Mutating a minibinder against a Sphingomonas protein

The surface covered by this binder ran along a strand of the target, took in the largely polar loops at either end, and spread onto hydrophobic patches on the neighbouring helices. The target was a short chain dehydrogenase-like proteobacteria domain-containing protein from Sphingomonas, and the 81-residue minibinder met it with a sheet and a helix.

Target sequence: MVRLTLESDGDIVSLIRRAEAESIVVVVQASANALWTALARAAIPPLAIERAPDCRVNAVFAEEGAREDDVDAAAVFLDHARSTTGQIIDVRPPGLG

Starting binder: ELLSREEVRFEVKGYEVSMSSEVVRIGEKRLLLRNLKLRIGDEIYESRVIGSAASPEELEEARREEREFAEFLIELEERRR

Computed backbone of the complex, before any changes:
Amino acid sequence: MVRLTLESDGDIVSLIRRAEAESIVVVVQASANALWTALARAAIPPLAIERAPDCRVNAVFAEEGAREDDVDAAAVFLDHARSTTGQIIDVRPPGLG
Amino acid sequence: ELLSREEVRFEVKGYEVSMSSEVVRIGEKRLLLRNLKLRIGDEIYESRVIGSAASPEELEEARREEREFAEFLIELEERRR
């Protein structure tokens, strides 16, 4: 299992294609660049198809202010879900109300 | 090529969940395509999954994972409130 962190404006395709593992979970950090975020999200299903069945590819998209414990829990879940590839979990910050 | 399709609705901890699952063949690969919708209050969370399950046993495992996934999302939401 490999957990990768993708910073704003990073190249998600290169990051995933270089990784060698049975399970890849990419934690995508919050970005003000909405286009980049949309492109990163859109890349996950095709990359998962490319690497299936030998390597599962899943992602956690951490919104601004998301708790690290919630992000970690999502990544652990995706790594343990052995039938799951191409899955995205959005982790949102705590509500104020 | 579509090999099978399943659509279900169920509840988890009082939250309404709907899910459609398709097993497809793309080239040499058998993939599970899954769309899950979860209603929490006024918000609908939607998830799309491409799984690697293709056999009856793998589909049953995937079905268990789908319920666990819905439970996990609900737990995440409850921790946020």

All structures, and all verdicts on whether a mutation helped, hurt or left binding alone, were computed rather than measured. Each step was built on and compared with the current lead, initially the starting binder.

Step 1. K29W and F69I were made together. The binder's Lys29, on strand 3, hydrogen-bonded to the backbone of target Ile49 and Ala52, while Phe69, on its helix, lay against target Phe77, Gln87 and Ile89. The pair was predicted to be tolerated, and the current lead stayed. Trp29 rested on target Ala52 and Pro53, and Ile69 retained Phe77 and Gln87, so new packing may have offset the lost contacts.

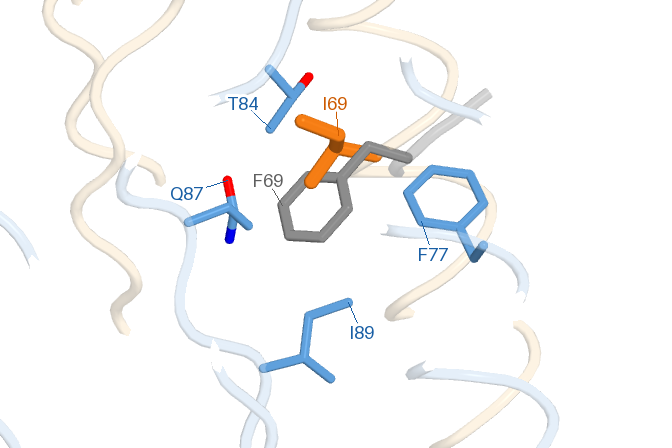
F69I beside target Phe77, Gln87 and Ile89, with the old side chain in gray, the new one in orange and target residues in blue. Each close-up shows one of several predicted models, with close polar atoms joined by dashes; the description keeps to bonds found in a majority of the models.

Step 2. E43D shortened a glutamate on binder strand 4 that formed a salt bridge with target Arg92. The modelled interaction was about as strong as before, and the mutation was not kept. Asp43 made no lasting contact with the target, suggesting that this bridge was dispensable.

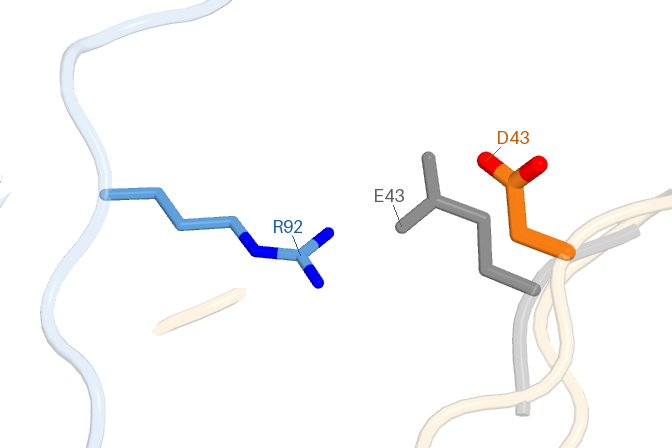
E43D shown with target Arg92.

Step 3. R80A trimmed a residue at the end of the binder's helix. Arg80 leaned on target Pro94 and the similarly charged Arg92, and hydrogen-bonded to the backbone of Pro93 and Gly95. Alanine was predicted to be tolerated but was not adopted. It still touched Arg92 and kept the main-chain bond to Gly95, while the binder's Glu43 lost its salt bridge. Relief of charge repulsion perhaps balanced the losses.

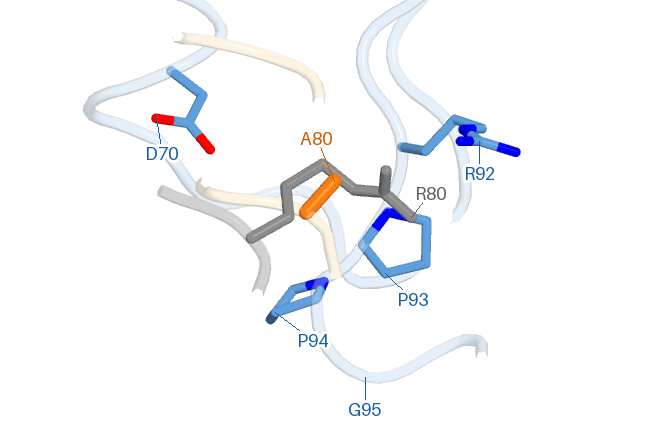
R80A with target Arg92, Pro93, Pro94 and Gly95.

Step 4. L31S put a small polar residue on binder strand 3, where leucine had nestled against target Ile49. The modelled interaction hardly changed, leaving the current lead in place. Ser31 had no stable partner, and binder Lys29 and Val49 each gave up a contact, so the leucine's hydrophobic contribution was probably minor.

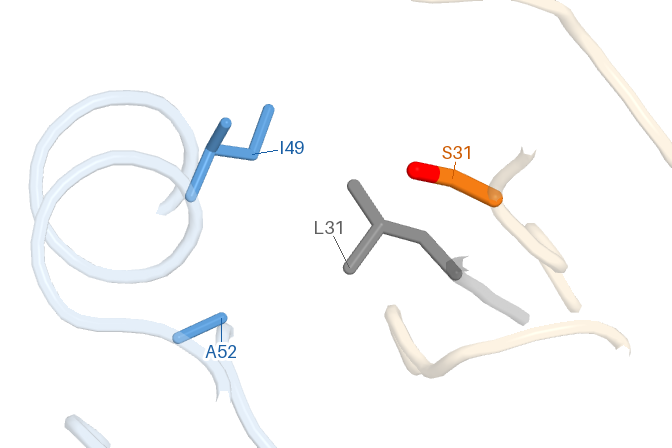
L31S near target Ile49 and Ala52.

Step 5. F72M replaced a ring on the binder's helix that sat among target Ala73, Ala74, Phe77 and Ile89. The mutation was predicted to be damaging and was dropped. The binder could no longer be placed reliably, so its new contacts were unknown. A broad, rigid ring plausibly covered this hydrophobic patch better than a flexible methionine could.

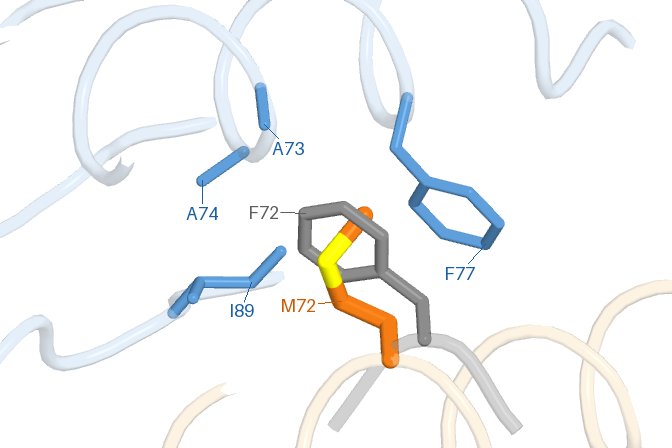
F72M with target Ala73, Ala74, Phe77 and Ile89.

Step 6. K29R and E65R introduced two arginines. Binder Lys29 bonded to the backbone of target Ile49 and Ala52. Glu65, on the binder's helix, lay against target Ala81 and Ser83 and hydrogen-bonded to Thr84 and the backbone of Arg82 and Ser83. The modelled interaction got weaker, and both were discarded. No dependable arrangement of the complex emerged. Arginine cannot accept hydrogen bonds as a carboxylate does, making E65R the likelier cause, although it was not tested alone.

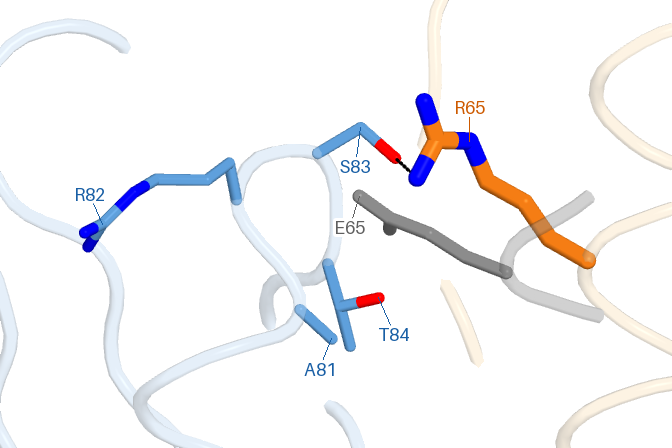
E65R beside target Ala81, Arg82, Ser83 and Thr84.

Step 7. E61R and E65K reversed two charges on the binder's helix, where Glu61 only grazed target Ser83 and Glu65 engaged the loop from Ala81 to Thr84. Predicted to be damaging, the pair was rejected. The binder's position was again uncertain. This target loop, with its hydrogen-bond donors and Arg82, seemed ill suited to positive side chains, but the two effects could not be separated.

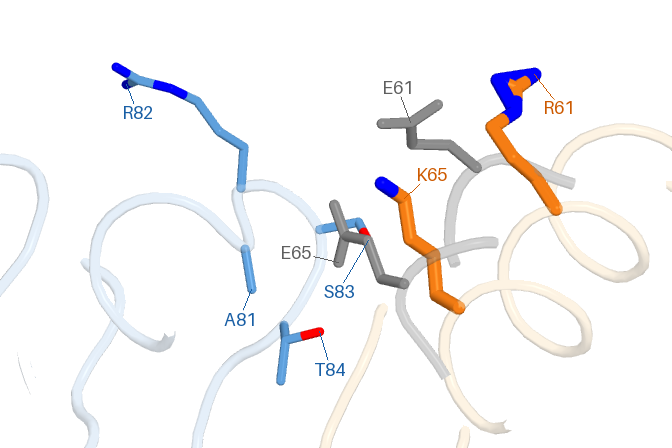
E65K and E61R with target Ala81, Arg82, Ser83 and Thr84.

Step 8. R80F placed an aromatic ring where the binder's arginine had contacted the target from Arg92 to Gly95. The modelled interaction held level, and the current lead was retained. Phe80 lay against target Val91 and Arg92 and preserved the Gly95 bond, while several contacts shifted elsewhere. Since alanine had also been accepted, the side chain here appeared to matter little in this design.

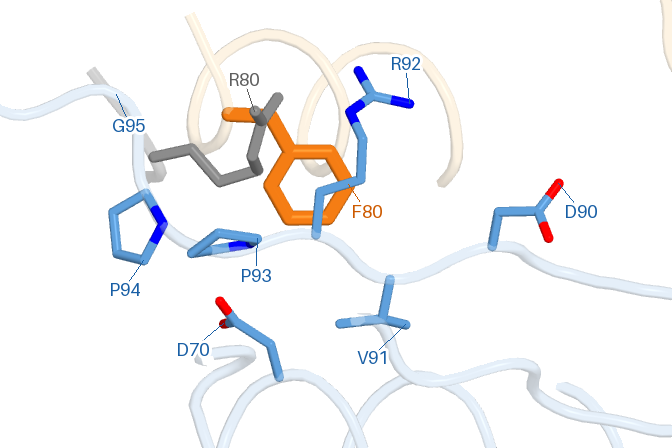
R80F with target Val91, Arg92, Pro94 and Gly95.

Step 9. V49G and G51A altered binder strand 4, where Val49 pressed against target Thr84 and Gln87 and Gly51 skimmed Ser83 and Thr85. The modelled interaction got stronger, and this variant became the current lead. Both new residues touched the target only lightly. However, binder Arg34 and the backbone of Arg48 gained hydrogen bonds to target Gln87, and Glu65 gained one to the backbone of target Thr84. The binder's Glu43 bridge and Arg80's bond to target Pro93 were lost. Together the mutations may have let the sheet settle closer to the target loop.

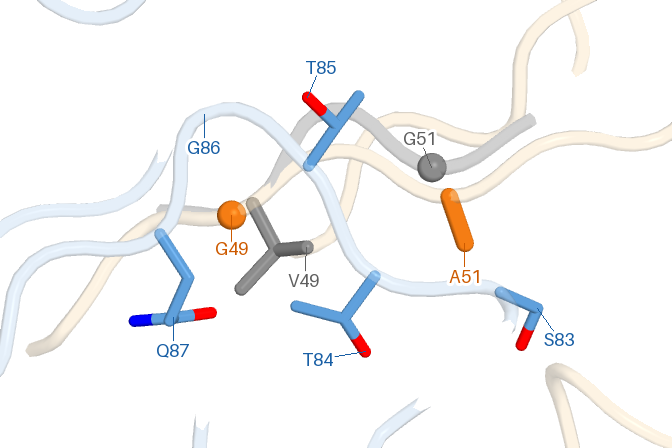
V49G and G51A along target Ser83 to Gln87.

Step 10. S52P and F69L came next. Ser52, on binder strand 4, shared a main-chain hydrogen bond with target Ser83, and the helical Phe69 contacted target Phe77, Gln87 and Ile89. The combination was predicted to be advantageous and was carried forward. Pro52 rested against Ser83 without that bond, and Leu69 kept Phe77 and Ile89. Binder Leu73 now reached target Ile89, Ser47 bonded to the backbone of target Ile88, and the Glu43 bridge returned. Proline may have stiffened the strand, or the smaller leucine may have eased the helix into place.

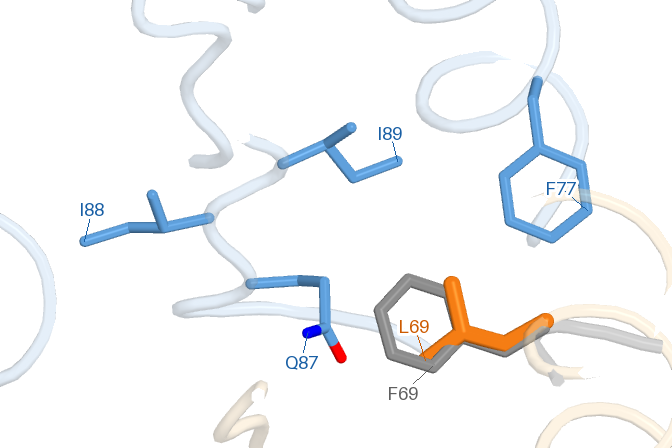
F69L with target Phe77, Gln87, Ile88 and Ile89.

Step 11. E65R and L76I changed the binder's helix, where Glu65 bonded to target Arg82, Ser83 and Thr84 and Leu76 touched target Asp70. The modelled interaction weakened, so neither was kept. Ile76 still met Asp70, but Arg65 merely brushed the loop. Losing the glutamate's hydrogen bonds probably outweighed gains elsewhere, including a salt bridge from binder Glu77 to target Arg92.

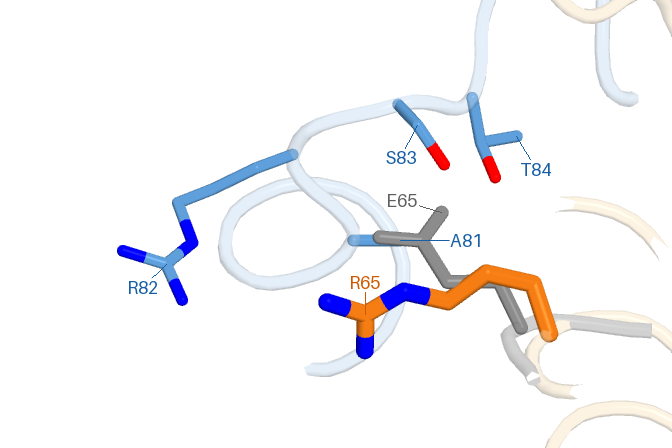
E65R with target Ala81 to Thr84.

Step 12. R81Q neutralised the binder's terminal side chain, which had no persistent contact with the target. The mutation was predicted to be advantageous and joined the current lead. Gln81 had no such contact either, so the contacts did not explain the gain.

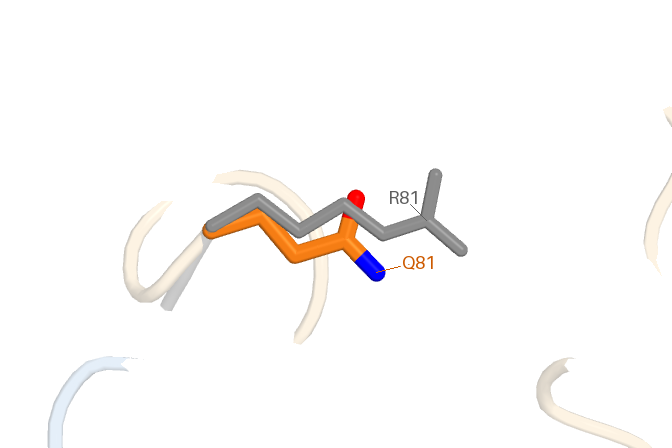
R81Q, with no target residue near enough to be drawn.

Step 13. E43R was paired with R80A. Binder Glu43 formed the salt bridge to target Arg92, while Arg80 lay against that same arginine and bonded to the target backbone at Pro93 and Gly95. The modelled interaction became much weaker, and the pair was discarded. Arg43 brought a positive charge close to Arg92, Ala80 kept only the Gly95 bond, and binder Tyr45 and Glu65 lost hydrogen bonds to target Asp90 and Ser83, respectively. Repulsion was a likely cause, since R80A and simple loss of the bridge had each been tolerated, albeit in the starting binder.

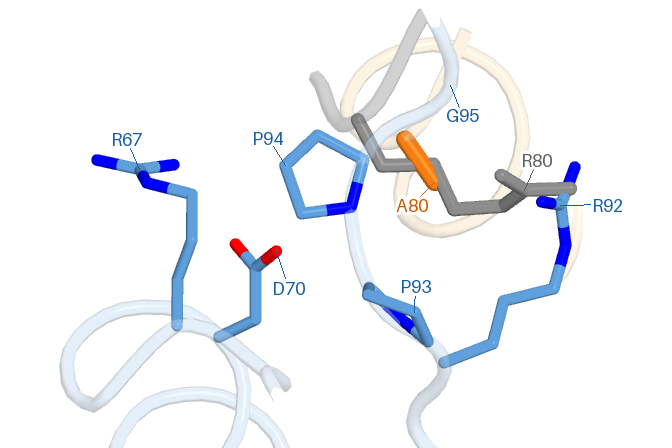
R80A near target Arg92, Pro93 and Gly95.

Step 14. E43R was then combined with E58M, replacing both the binder's bridge to target Arg92 and a helical glutamate with no regular target partner. This was predicted to be severely damaging, and the current lead stood. Met58 just reached target Ser83, Arg43 again faced Arg92, and the same Tyr45 and Glu65 bonds disappeared. Two large losses sharing E43R strengthened the case for repulsion without isolating it.

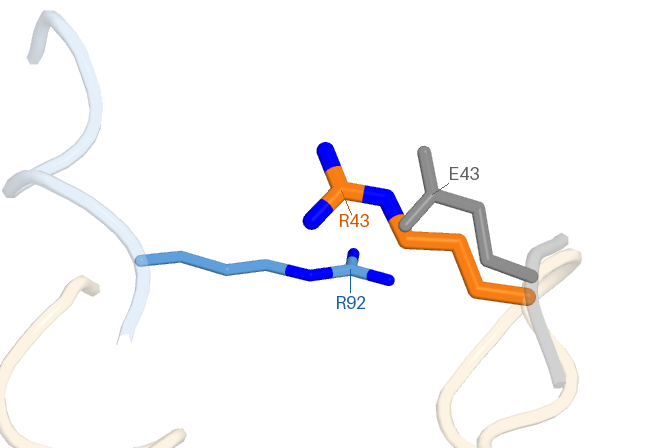
E43R shown with target Arg92.

Step 15. I50L and E65D were both conservative mutations. Ile50, on binder strand 4, fitted against target Pro45, Ile49 and Thr85 and shared a main-chain bond with Thr85, while binder Glu65 engaged target Ala81 to Thr84. The modelled interaction got weaker, and both were dropped. Leu50 kept the same partners, but Asp65 lost the bonds to the Arg82 backbone and Ser83 side chain, and binder Tyr45 lost one to target Asp90. Aspartate was probably too short, though leucine's different shape could have contributed.

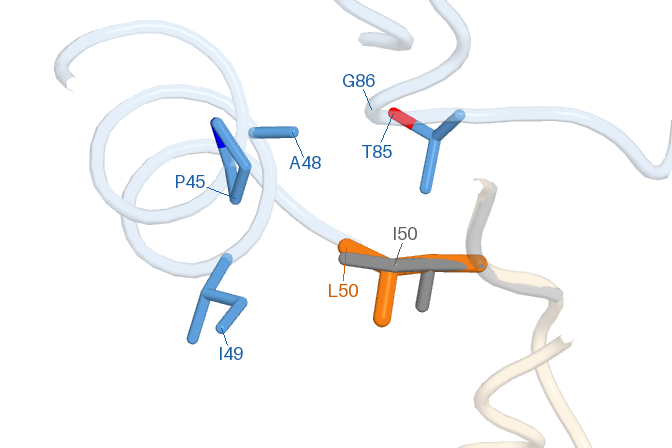
I50L with target Pro45, Ile49 and Thr85.

Step 16. E65D and R80A shortened the binder residues that met the target loops around Ser83 and Arg92, respectively. The pair was predicted to be strongly damaging and was not adopted. Asp65 bonded only to the backbone of target Ser83, Ala80 only to Gly95, and binder Tyr45 lost its hold on target Asp90. Loosening both ends of the interface at once may explain the size of the loss.

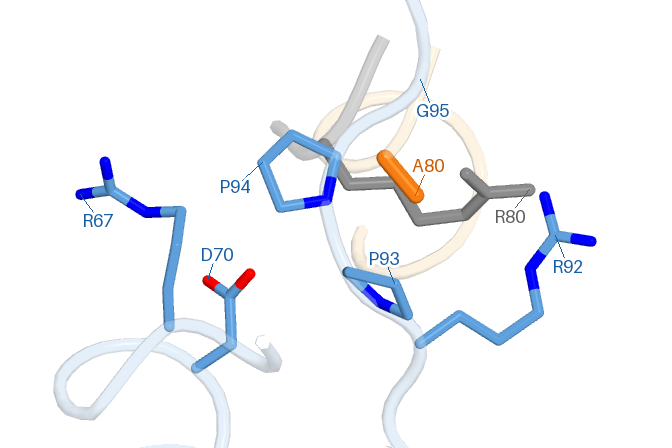
R80A with target Asp70 and Arg92 to Gly95.

The best design overall came from step 12 and carried V49G, G51A, S52P, F69L and R81Q. Its modelled interaction was far stronger than the starting binder's, and its interface was predicted with confidence.

Final binder: ELLSREEVRFEVKGYEVSMSSEVVRIGEKRLLLRNLKLRIGDEIYESRGIAPAASPEELEEARREERELAEFLIELEERRQ

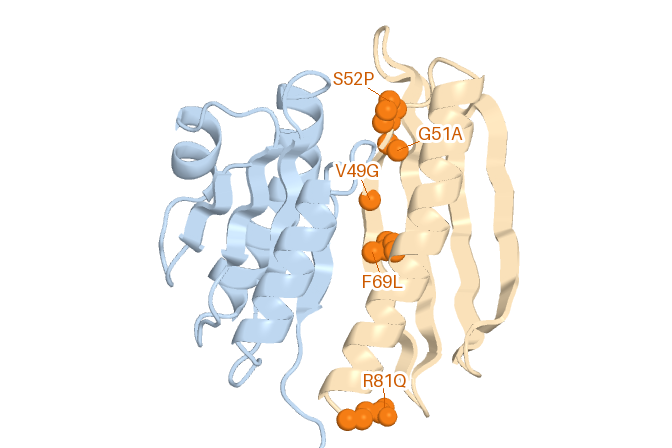
The final complex, with the target in pale blue, the binder in pale orange and side chains that differ from the start as orange spheres.

Against this target, the predictions favored a glutamate at binder position 65, long enough to hydrogen-bond across target Arg82 to Thr84, and an aromatic Phe72, flanked by Leu69 and Leu73, on the hydrophobic patch around target Phe77 and Ile89. On binder strand 4 they favored small residues at 49 and 51, tested together, and Pro52, tested with Leu69. In that setting, binder Arg48 and Ile50 paired with the target backbone, Arg34 and Ser47 bonded to target Gln87, and Tyr45 met target Asp90. Glutamine was preferred to arginine at binder position 81, for no evident reason.

Binder positions 29, 31 and 80 accepted substitutions in the starting design, although R80A later featured in two large predicted losses. The predictions argued against methionine at 72, a shorter or positive side chain at 65, and a positive charge at 43 facing the target's Arg92.